# Substitutions in a nanobody against an SDR family oxidoreductase

The target is an SDR family NAD(P)-dependent oxidoreductase from Pseudonocardiaceae.

Target sequence: MADDAQQTGRAPVALVTGASGGIGTALCADLAAHGYTVVAADLDGERPPGARHSVMLDLRSGESCRTAVEETVEGFGSLDLLVNNAGINARGRTEDMPEEVWGGVVDVNLNGTFRMSQAAYPAMSGRGGSIVNLASTGGLVAIGGSAVYGVTKAAIVHLTKVLAVEWAAVDIRVNAVAPTIVPSPMTADVLGDAAYMAAKLASIPLGRAVSPREVAAAVRWLASADAAMVTGHTIAVDGGVSVL

Starting nanobody, numbered sequentially along the chain: QVQLQESGGGLVAAGGSLRLSCAASGNIGSNVRMGWYRQAPGKERELVASILSDRNIKYADSVKGRFTISRDNAKNTVYLAMASLKPEDTAVYYCAAEYLRVVENSNRLLGALVYWGQGTQVTVSS

Co-folded model of the target and the binder:
């Protein structure tokens, strides 16, 4: 049963971006299992297990972002939790990265987080709410091989602090989770990343990859009443990588 | 900024062979899939072959067994060896670079075709 036993007479409503990805699927399942009505948002418009509803979302479009929030509120009466989970990564040496690829990662990760948060504000400012952003350990410490990704995640960590300060007066808490990156076996094969992934795993003090469920649990805790005095914070879920 | 320049096109009789080359002016990273595309008059541009590595090669069904793509990283060059050419292979052939992006924490890959060459004409006569 949900920790929010205040018994509002309706389930809290969560909007999860990037819902078709590995963490997004786990978020939808975990939040639904803990009493949320879950709206899934992704480019493909698919509805993962646990999601009550799905919307197509293109983070590059402010109109698409506003529409996703409006559909959520119209369909379910509120928006209590926004999880800014969507993101993309483009690996490569900085000196060889095309400006279009750099710009595309910035637009999806950073500007998309801004657009969704801005779109959610009118839905939350009257009653309060929670925003949880997905950062990364690459936004906390320097990790070579993906400068643009790390820059966008560091910017999201800072945006989290700023929005937490600005929106505290309307009872909107804004926090982030920074997991270590664990690409799938298929992407490791396609991208030739096997040696990189082996070295990355070896560097984790707790000795294994983070699971999507572990990330989802941290997100849910940050959204819960038990975290009522937590705002502007980024929680590393990384097995100790970021404190080395 | 990467620039791609194709060469090796021309007129050839059916059954003949050609070898296309695509030289890149910048360093091409290991996460870049190089490809050959073609566009016949009045048709949409279609993939012919792509290569990420020696172990990650794709061919269109229409060219399997006849075309071979290869990549020389030391020369920043991609090749398309075309054999047993048919009149329906007539098209402008384009070299392209696709940067592979990963949807965060998932199996999904998103390509961004960010560089195209100017194209080279291949004409196969009956």
């Amino acid at each position: 049963m949900a920790d929010d036993a205040q018994q509002t007479g309706r389930a809290p409503v969560a909007l999860v971006t990037g819902a078709s990805g590995g963490i997004g699927t786990a978020l939808c399942a975990d939040l639904a299992a803990h009493g949320y009505t879950v709206v899934a948002a992704d480019l493909d418009g698919e509805r993962p297990p646990g999601a009550r509803h799905s919307v197509m979302l293109d983070l590059r479009s402010g109109e698409s972002c506003r529409t996703a929030v409006e559909e959520t509120v119209e369909g379910f009466g509120s928006l209590d939790l926004l999880v800014n989970n969507a993101g993309i990564n483009a690996r490569g040496r900085t000196e060889d990265m095309p400006e279009e690829v750099w710009g595309g990662v910035v637009d999806v990760n950073l500007n998309g987080t801004f657009r969704m948060s801005q779109a959610a504000y009118p839905a939350m400012s009257g009653r309060g709410g929670s925003i949880v952003n997905l950062a990364s350990t690459g936004g906390l410490v320097a990790i070579g091989g993906s400068a643009v990704y790390g820059v966008t995640k560091a910017a999201i960590v800072h945006l989290t602090k700023v929005l937490a300060v600005e929106w505290a007066a309307v009872d909107i808490r804004v926090n982030a989770v920074a997991p270590t990156i664990v690409p799938s076996p298929m992407t490791a094969d396609v991208l030739g990343d096997a040696a990189y992934m082996a070295a990355k795993l070896a560097s984790i003090p707790l000795g294994r990859a983070v699971s999507p469920r572990e990330v989802a649990a941290a997100v849910r805790w940050l959204a819960s009443a038990d975290a009522a005095m937590v705002t502007g914070h980024t929680i590393a879920v990384d097995g100790g990588v970021s404190v080395l | 900024q990467v620039q791609l320049q194709e060469s090796g096109g021309g007129l050839v009789a059916a059954g003949g062979s050609l070898r296309l080359s695509c030289a890149a002016s910048g360093n091409i990273g290991s996460n870049v899939r190089m490809g050959w595309y073609r566009q016949a008059p009045g048709k949409e541009r279609e993939l012919v072959a792509s290569i990420l590595s020696d172990r990650n090669i794709k061919y269109a069904d229409s060219v399997k067994g006849r075309f071979t793509i290869s990549r020389d990283n030391a020369k920043n060059t991609v090749y398309l060896a075309m054999a047993s050419l048919k009149p329906e292979d007539t098209a402008v052939y384009y070299c392209a670079a696709e940067y592979l992006r990963v949807v965060e924490n998932s199996n999904r890959l998103l390509g961004a075709l960010v560089y195209w060459g100017q194209g080279t004409q291949v004409t196969v006569s009956s």

All structures and outcomes here are computed from models of the binding interface, not measured.

1. According to the prediction, the Tyr99→Thr variant, altered in CDR3, binds worse than its parent, the starting design. An aromatic ring gives way to a small polar side chain, but neither molecule has a reliable placement on the target, so no particular contact can be blamed.

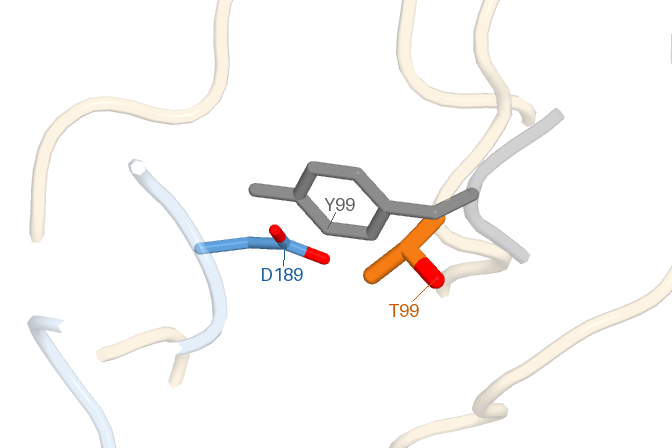
Tyr99→Thr near target Asp189, with the parent laid onto the variant's pose; the old side chain is gray, the new one orange and the target's residues blue. In every panel, a dashed line is a polar contact in that particular model; the text goes by what most predictions agree on, which may be fewer bonds.

2. Introducing Ser30→Val in CDR1 with Val102→Tyr and Asn107→Thr in CDR3 lowers the predicted affinity. The binding mode remains uncertain, and the effect of the added ring cannot be separated from those of the two β-branched residues.

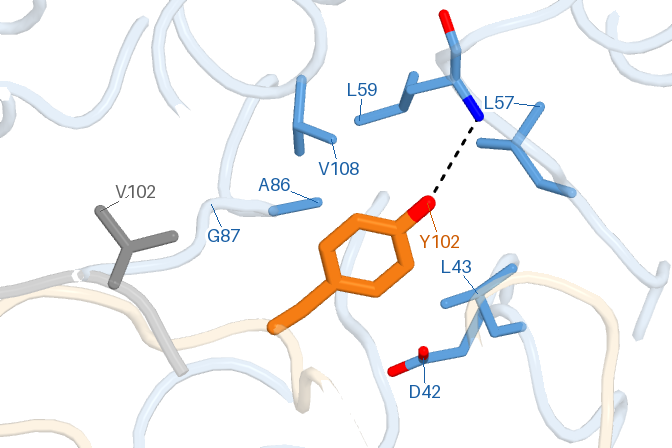
Val102→Tyr near target Asp42, Leu43 and Leu59, with the parent laid onto the variant's pose.

3. With Asp54→Glu in CDR2, the parent is expected to remain the better binder. The side chain keeps its charge and gains a methylene, but there is no dependable pose to explain the loss.

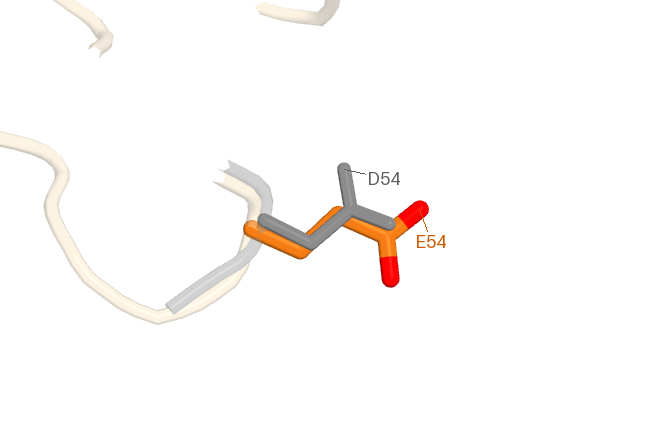
Asp54→Glu, with the parent laid onto the variant's pose and no target residue near enough to draw.

4. The variant combining Tyr99→Met and Leu109→Tyr is predicted to bind worse than the parent. CDR3 loses a ring at one site and gains one at another, still without settling on the target, and either change could be responsible.

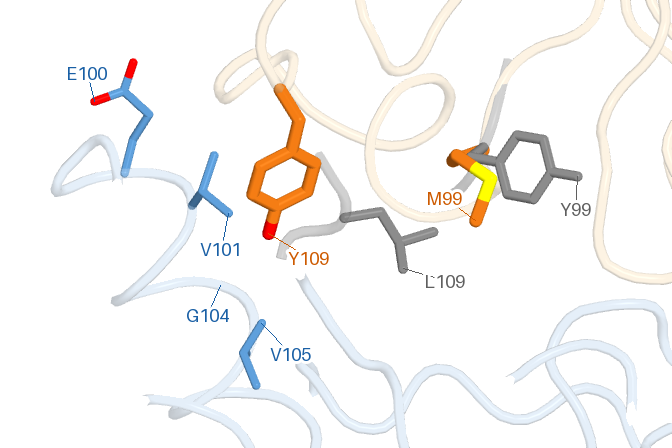
Tyr99→Met and Leu109→Tyr with target Glu100, Val101, Gly104 and Val105, the parent laid onto the variant's pose.

5. Putting Asn107→His into CDR3 lowers the computed affinity. An imidazole replaces the smaller amide, but the complex is too uncertain to show why that hurts.

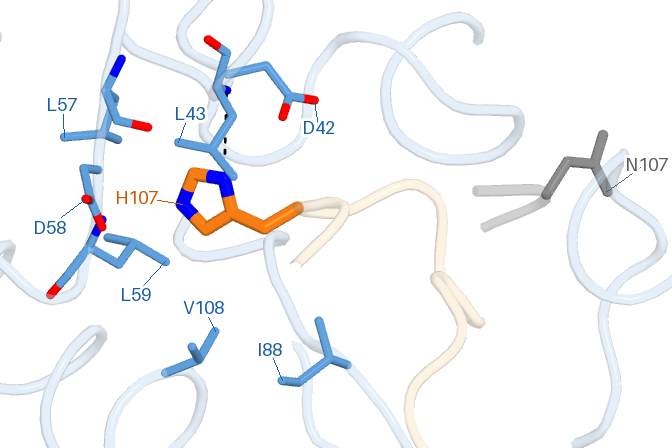
Asn107→His near target Asp42, Leu43 and Ile88, with the parent laid onto the variant's pose.

6. If Asn27→Ser in CDR1 is paired with Asn107→Tyr, the parent is again the better binder in the model, and again no contacts can be trusted. The starting design is carried forward unchanged.

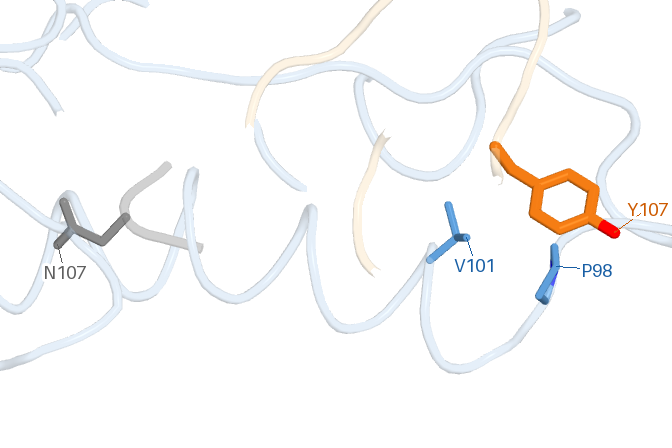
Asn107→Tyr near target Pro98 and Val101, with the parent laid onto the variant's pose.

7. The variant carrying Tyr99→Trp and Leu113→Lys, both in CDR3, is predicted to bind better and becomes the parent. A defined interface now appears. Binder Trp99 lies against target Asp96, Met97, Pro98 and Val101, while binder Lys113 rests on target Glu100 and forms a salt bridge with it. A broad indole suits that largely nonpolar patch, and lysine offers a charge that leucine lacks, though the gain belongs to the pair.

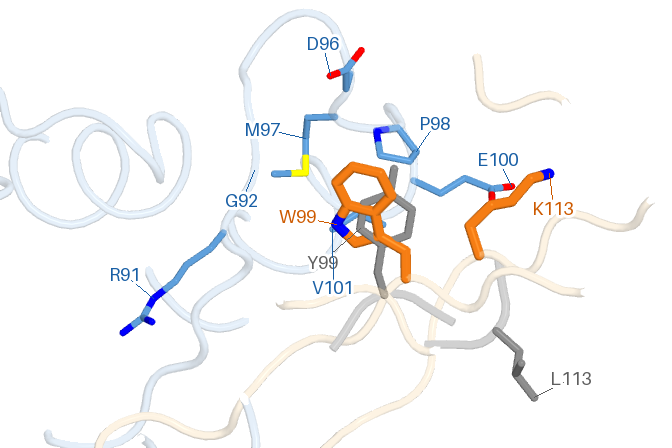
Tyr99→Trp and Leu113→Lys with target Asp96, Met97, Pro98, Glu100 and Val101.

8. Introducing Asn105→Trp into CDR3 sharply lowers the predicted affinity. The parent's Asn105 makes a main-chain hydrogen bond with the backbone of target Gly22 and sits against target Ile23, whereas the variant has no reliable pose. An indole is probably too bulky where the two backbones approach so closely.

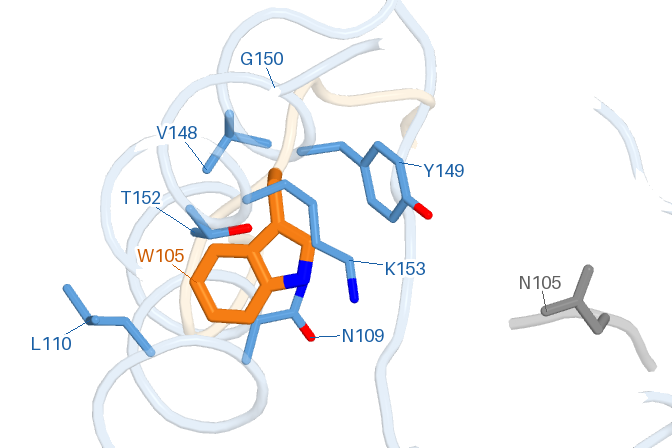
Asn105→Trp near target Val148, Tyr149 and Lys153, with the variant laid onto the parent's pose.

9. With Trp99→Val, the parent is expected to be the better binder by far. The binder's indole covers the target patch around Pro98 and Val101, and with valine the complex is no longer well defined. A short, branched side chain probably cannot span that surface, which would also fit the earlier result with threonine.

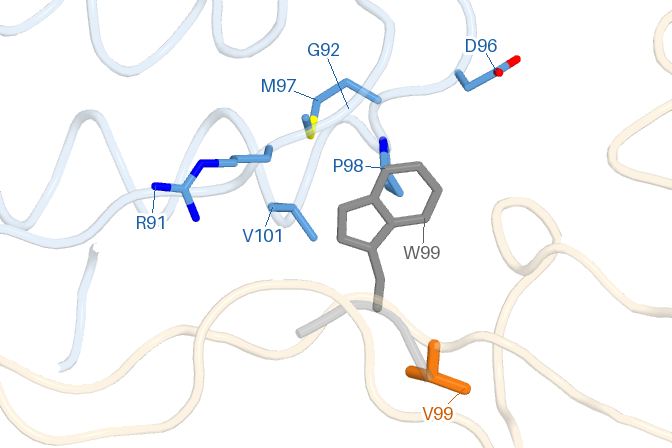
Trp99→Val with target Asp96, Met97, Pro98 and Val101.

10. According to the prediction, the Ser106→Leu variant binds far worse than the parent. The backbone of this CDR3 serine hydrogen-bonds to target Thr187, and with leucine the binder's placement becomes uncertain. Leucine has the same backbone groups, so the likely trouble is that its bulk keeps the loop from seating.

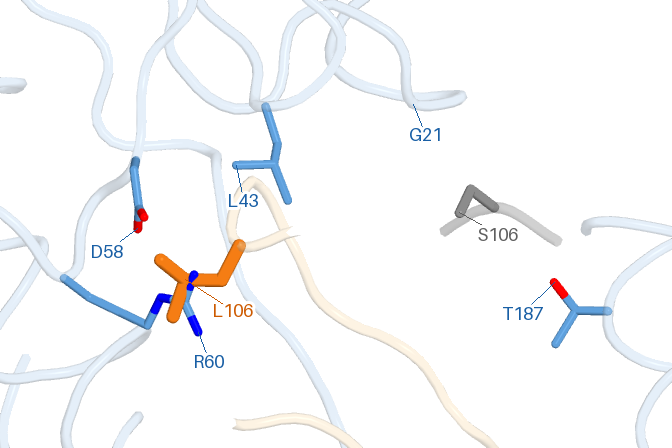
Ser106→Leu near target Gly21, Leu43 and Thr187, with the variant laid onto the parent's pose.

11. Introducing Val102→Gln raises the modelled affinity, and the substitution is kept. Both residues make the same backbone-to-backbone hydrogen bond with target Asn89. Elsewhere, binder Leu52 loses its packing against target Val190 and Leu191, and binder Arg101 comes close to the like charge of target Arg60. Neither shift looks helpful, so the contacts do not explain the gain.

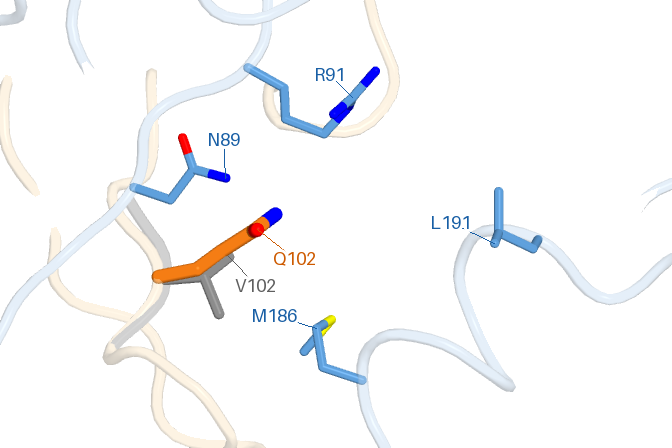
Val102→Gln with target Asn89, Arg91, Met186 and Leu191.

12. With Arg101→Tyr in CDR3, the parent is predicted to be outperformed by a wide margin. The binder's arginine lies against target Ile88 and Val105, with the positive charge of target Arg60 nearby. Tyrosine keeps that packing, extends it to target Ala90, Val101 and Gly104, and hydrogen-bonds to the backbone of that Val101. The gain plausibly comes from relieving repulsion while fitting a ring to a nonpolar surface. Although binder Trp99 loses touch with target Asp96, this variant becomes the parent.

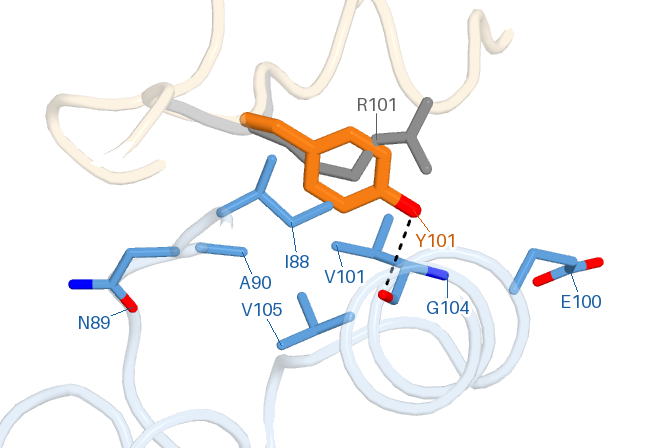
Arg101→Tyr with target Ile88, Ala90, Val101, Gly104 and Val105.

13. The Tyr115→Leu variant is predicted to bind about as well as the parent, which is retained. This CDR3 tyrosine leans on target Pro98 and hydrogen-bonds to target Glu100, while leucine makes no consistent contact. Binder Lys113 picks up packing against Pro98, which may compensate, or the tyrosine's contacts may simply be worth little.

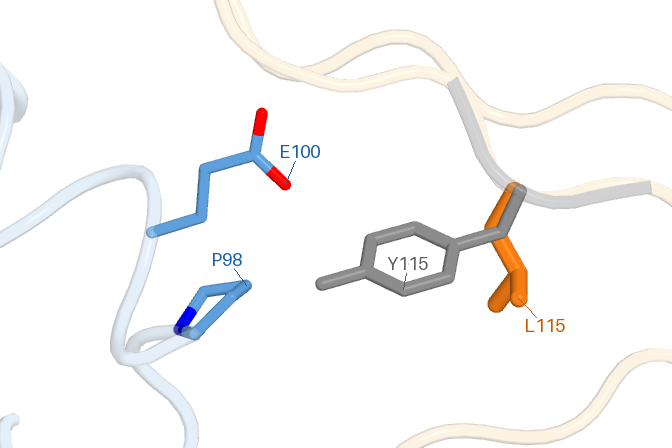
Tyr115→Leu with target Pro98 and Glu100.

14. Putting Leu100→Trp into CDR3 lowers the computed affinity. Either side chain only grazes target Asn89 and Ala90, so the larger ring adds no real packing. Meanwhile binder Asn107 comes away from target Met186, and binder Leu109 from target Val190, suggesting that the bulk disturbs the loop farther along.

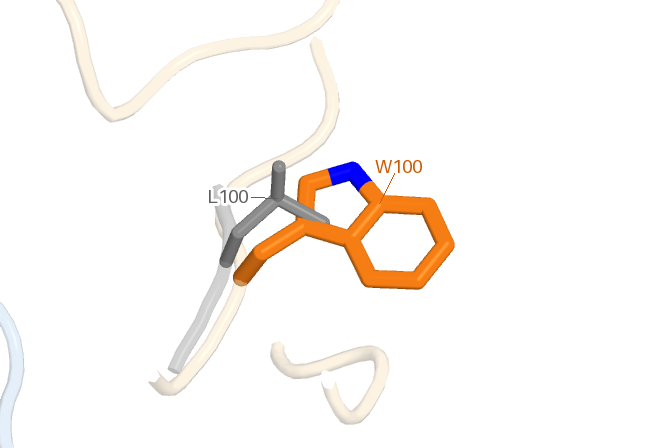
Leu100→Trp, with no target residue near enough to draw.

15. If Ser30→Val, Trp99→Tyr and Asn107→Pro are made together, the parent is outperformed in the prediction, and all three are kept. Like the serine, binder Val30 only brushes target Leu191 and Asp193, adding a light touch on Arg91. Binder Tyr99 preserves the packing against target Pro98 and Val101, and binder Pro107 that against target Met186. New hydrogen bonds link the backbone of binder Asn27 to target Asp96, and binder Glu104 to the backbone of target Gly87, while binder Leu109 leaves target Val190. Proline may stiffen the loop usefully, but no single substitution can be credited.

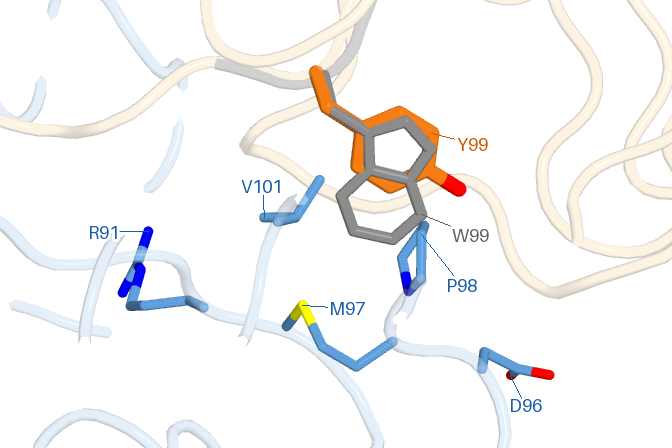
Trp99→Tyr with target Arg91, Asp96, Met97, Pro98 and Val101.

This last variant is the best overall and is predicted to bind far better than the start, with a confidently modelled interface. It carries Ser30→Val, Arg101→Tyr, Val102→Gln, Asn107→Pro and Leu113→Lys, with position 99 back at its original tyrosine.

Final sequence: QVQLQESGGGLVAAGGSLRLSCAASGNIGVNVRMGWYRQAPGKERELVASILSDRNIKYADSVKGRFTISRDNAKNTVYLAMASLKPEDTAVYYCAAEYLYQVENSPRLLGAKVYWGQGTQVTVSS

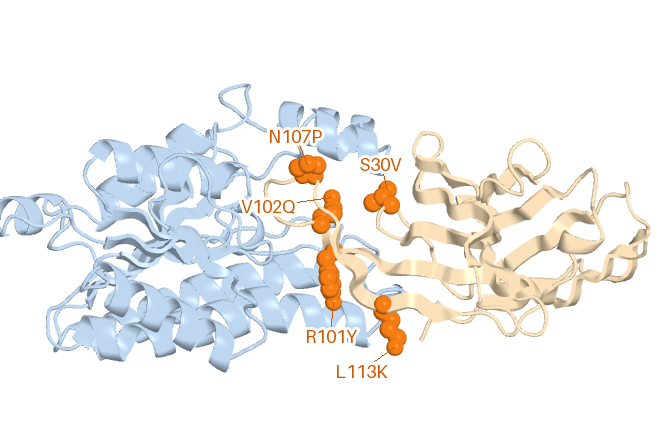
The final complex, with the target pale blue, the binder pale orange and the side chains that differ from the start as orange spheres.

Against this target, the predictions favor an interface carried by CDR3, with aromatic residues at binder positions 99 and 101. The clearest single gain is tyrosine at 101, on the nonpolar surface around target Ile88, Val101 and Val105. At 99, either tyrosine or tryptophan covers target Pro98 and Val101. Lysine at binder 113, opposite target Glu100, and proline at 107, against target Met186, also belong to the favored design, though each is tested only in combination.

The models also favor keeping the middle of the loop close to the target. Binder Gln102, Glu104, Asn105 and Ser106 hydrogen-bond through their backbones to target Asn89, Gly87, Gly22 and Thr187, respectively, and glutamine is preferred to valine at 102. Salt bridges join binder Glu104 to target Lys153 and binder Arg108 to target Asp42 and Asp44. Binder Leu52, Leu109 and Leu110 cover target Val190, Leu191 and Leu43 in the final model, although no variant isolates these charged or leucine contacts.

The predictions disfavor short β-branched residues at binder 99, arginine at 101 near target Arg60, and added bulk at 100, 105 or 106. Position 115 is more forgiving, accepting leucine with little change in predicted binding.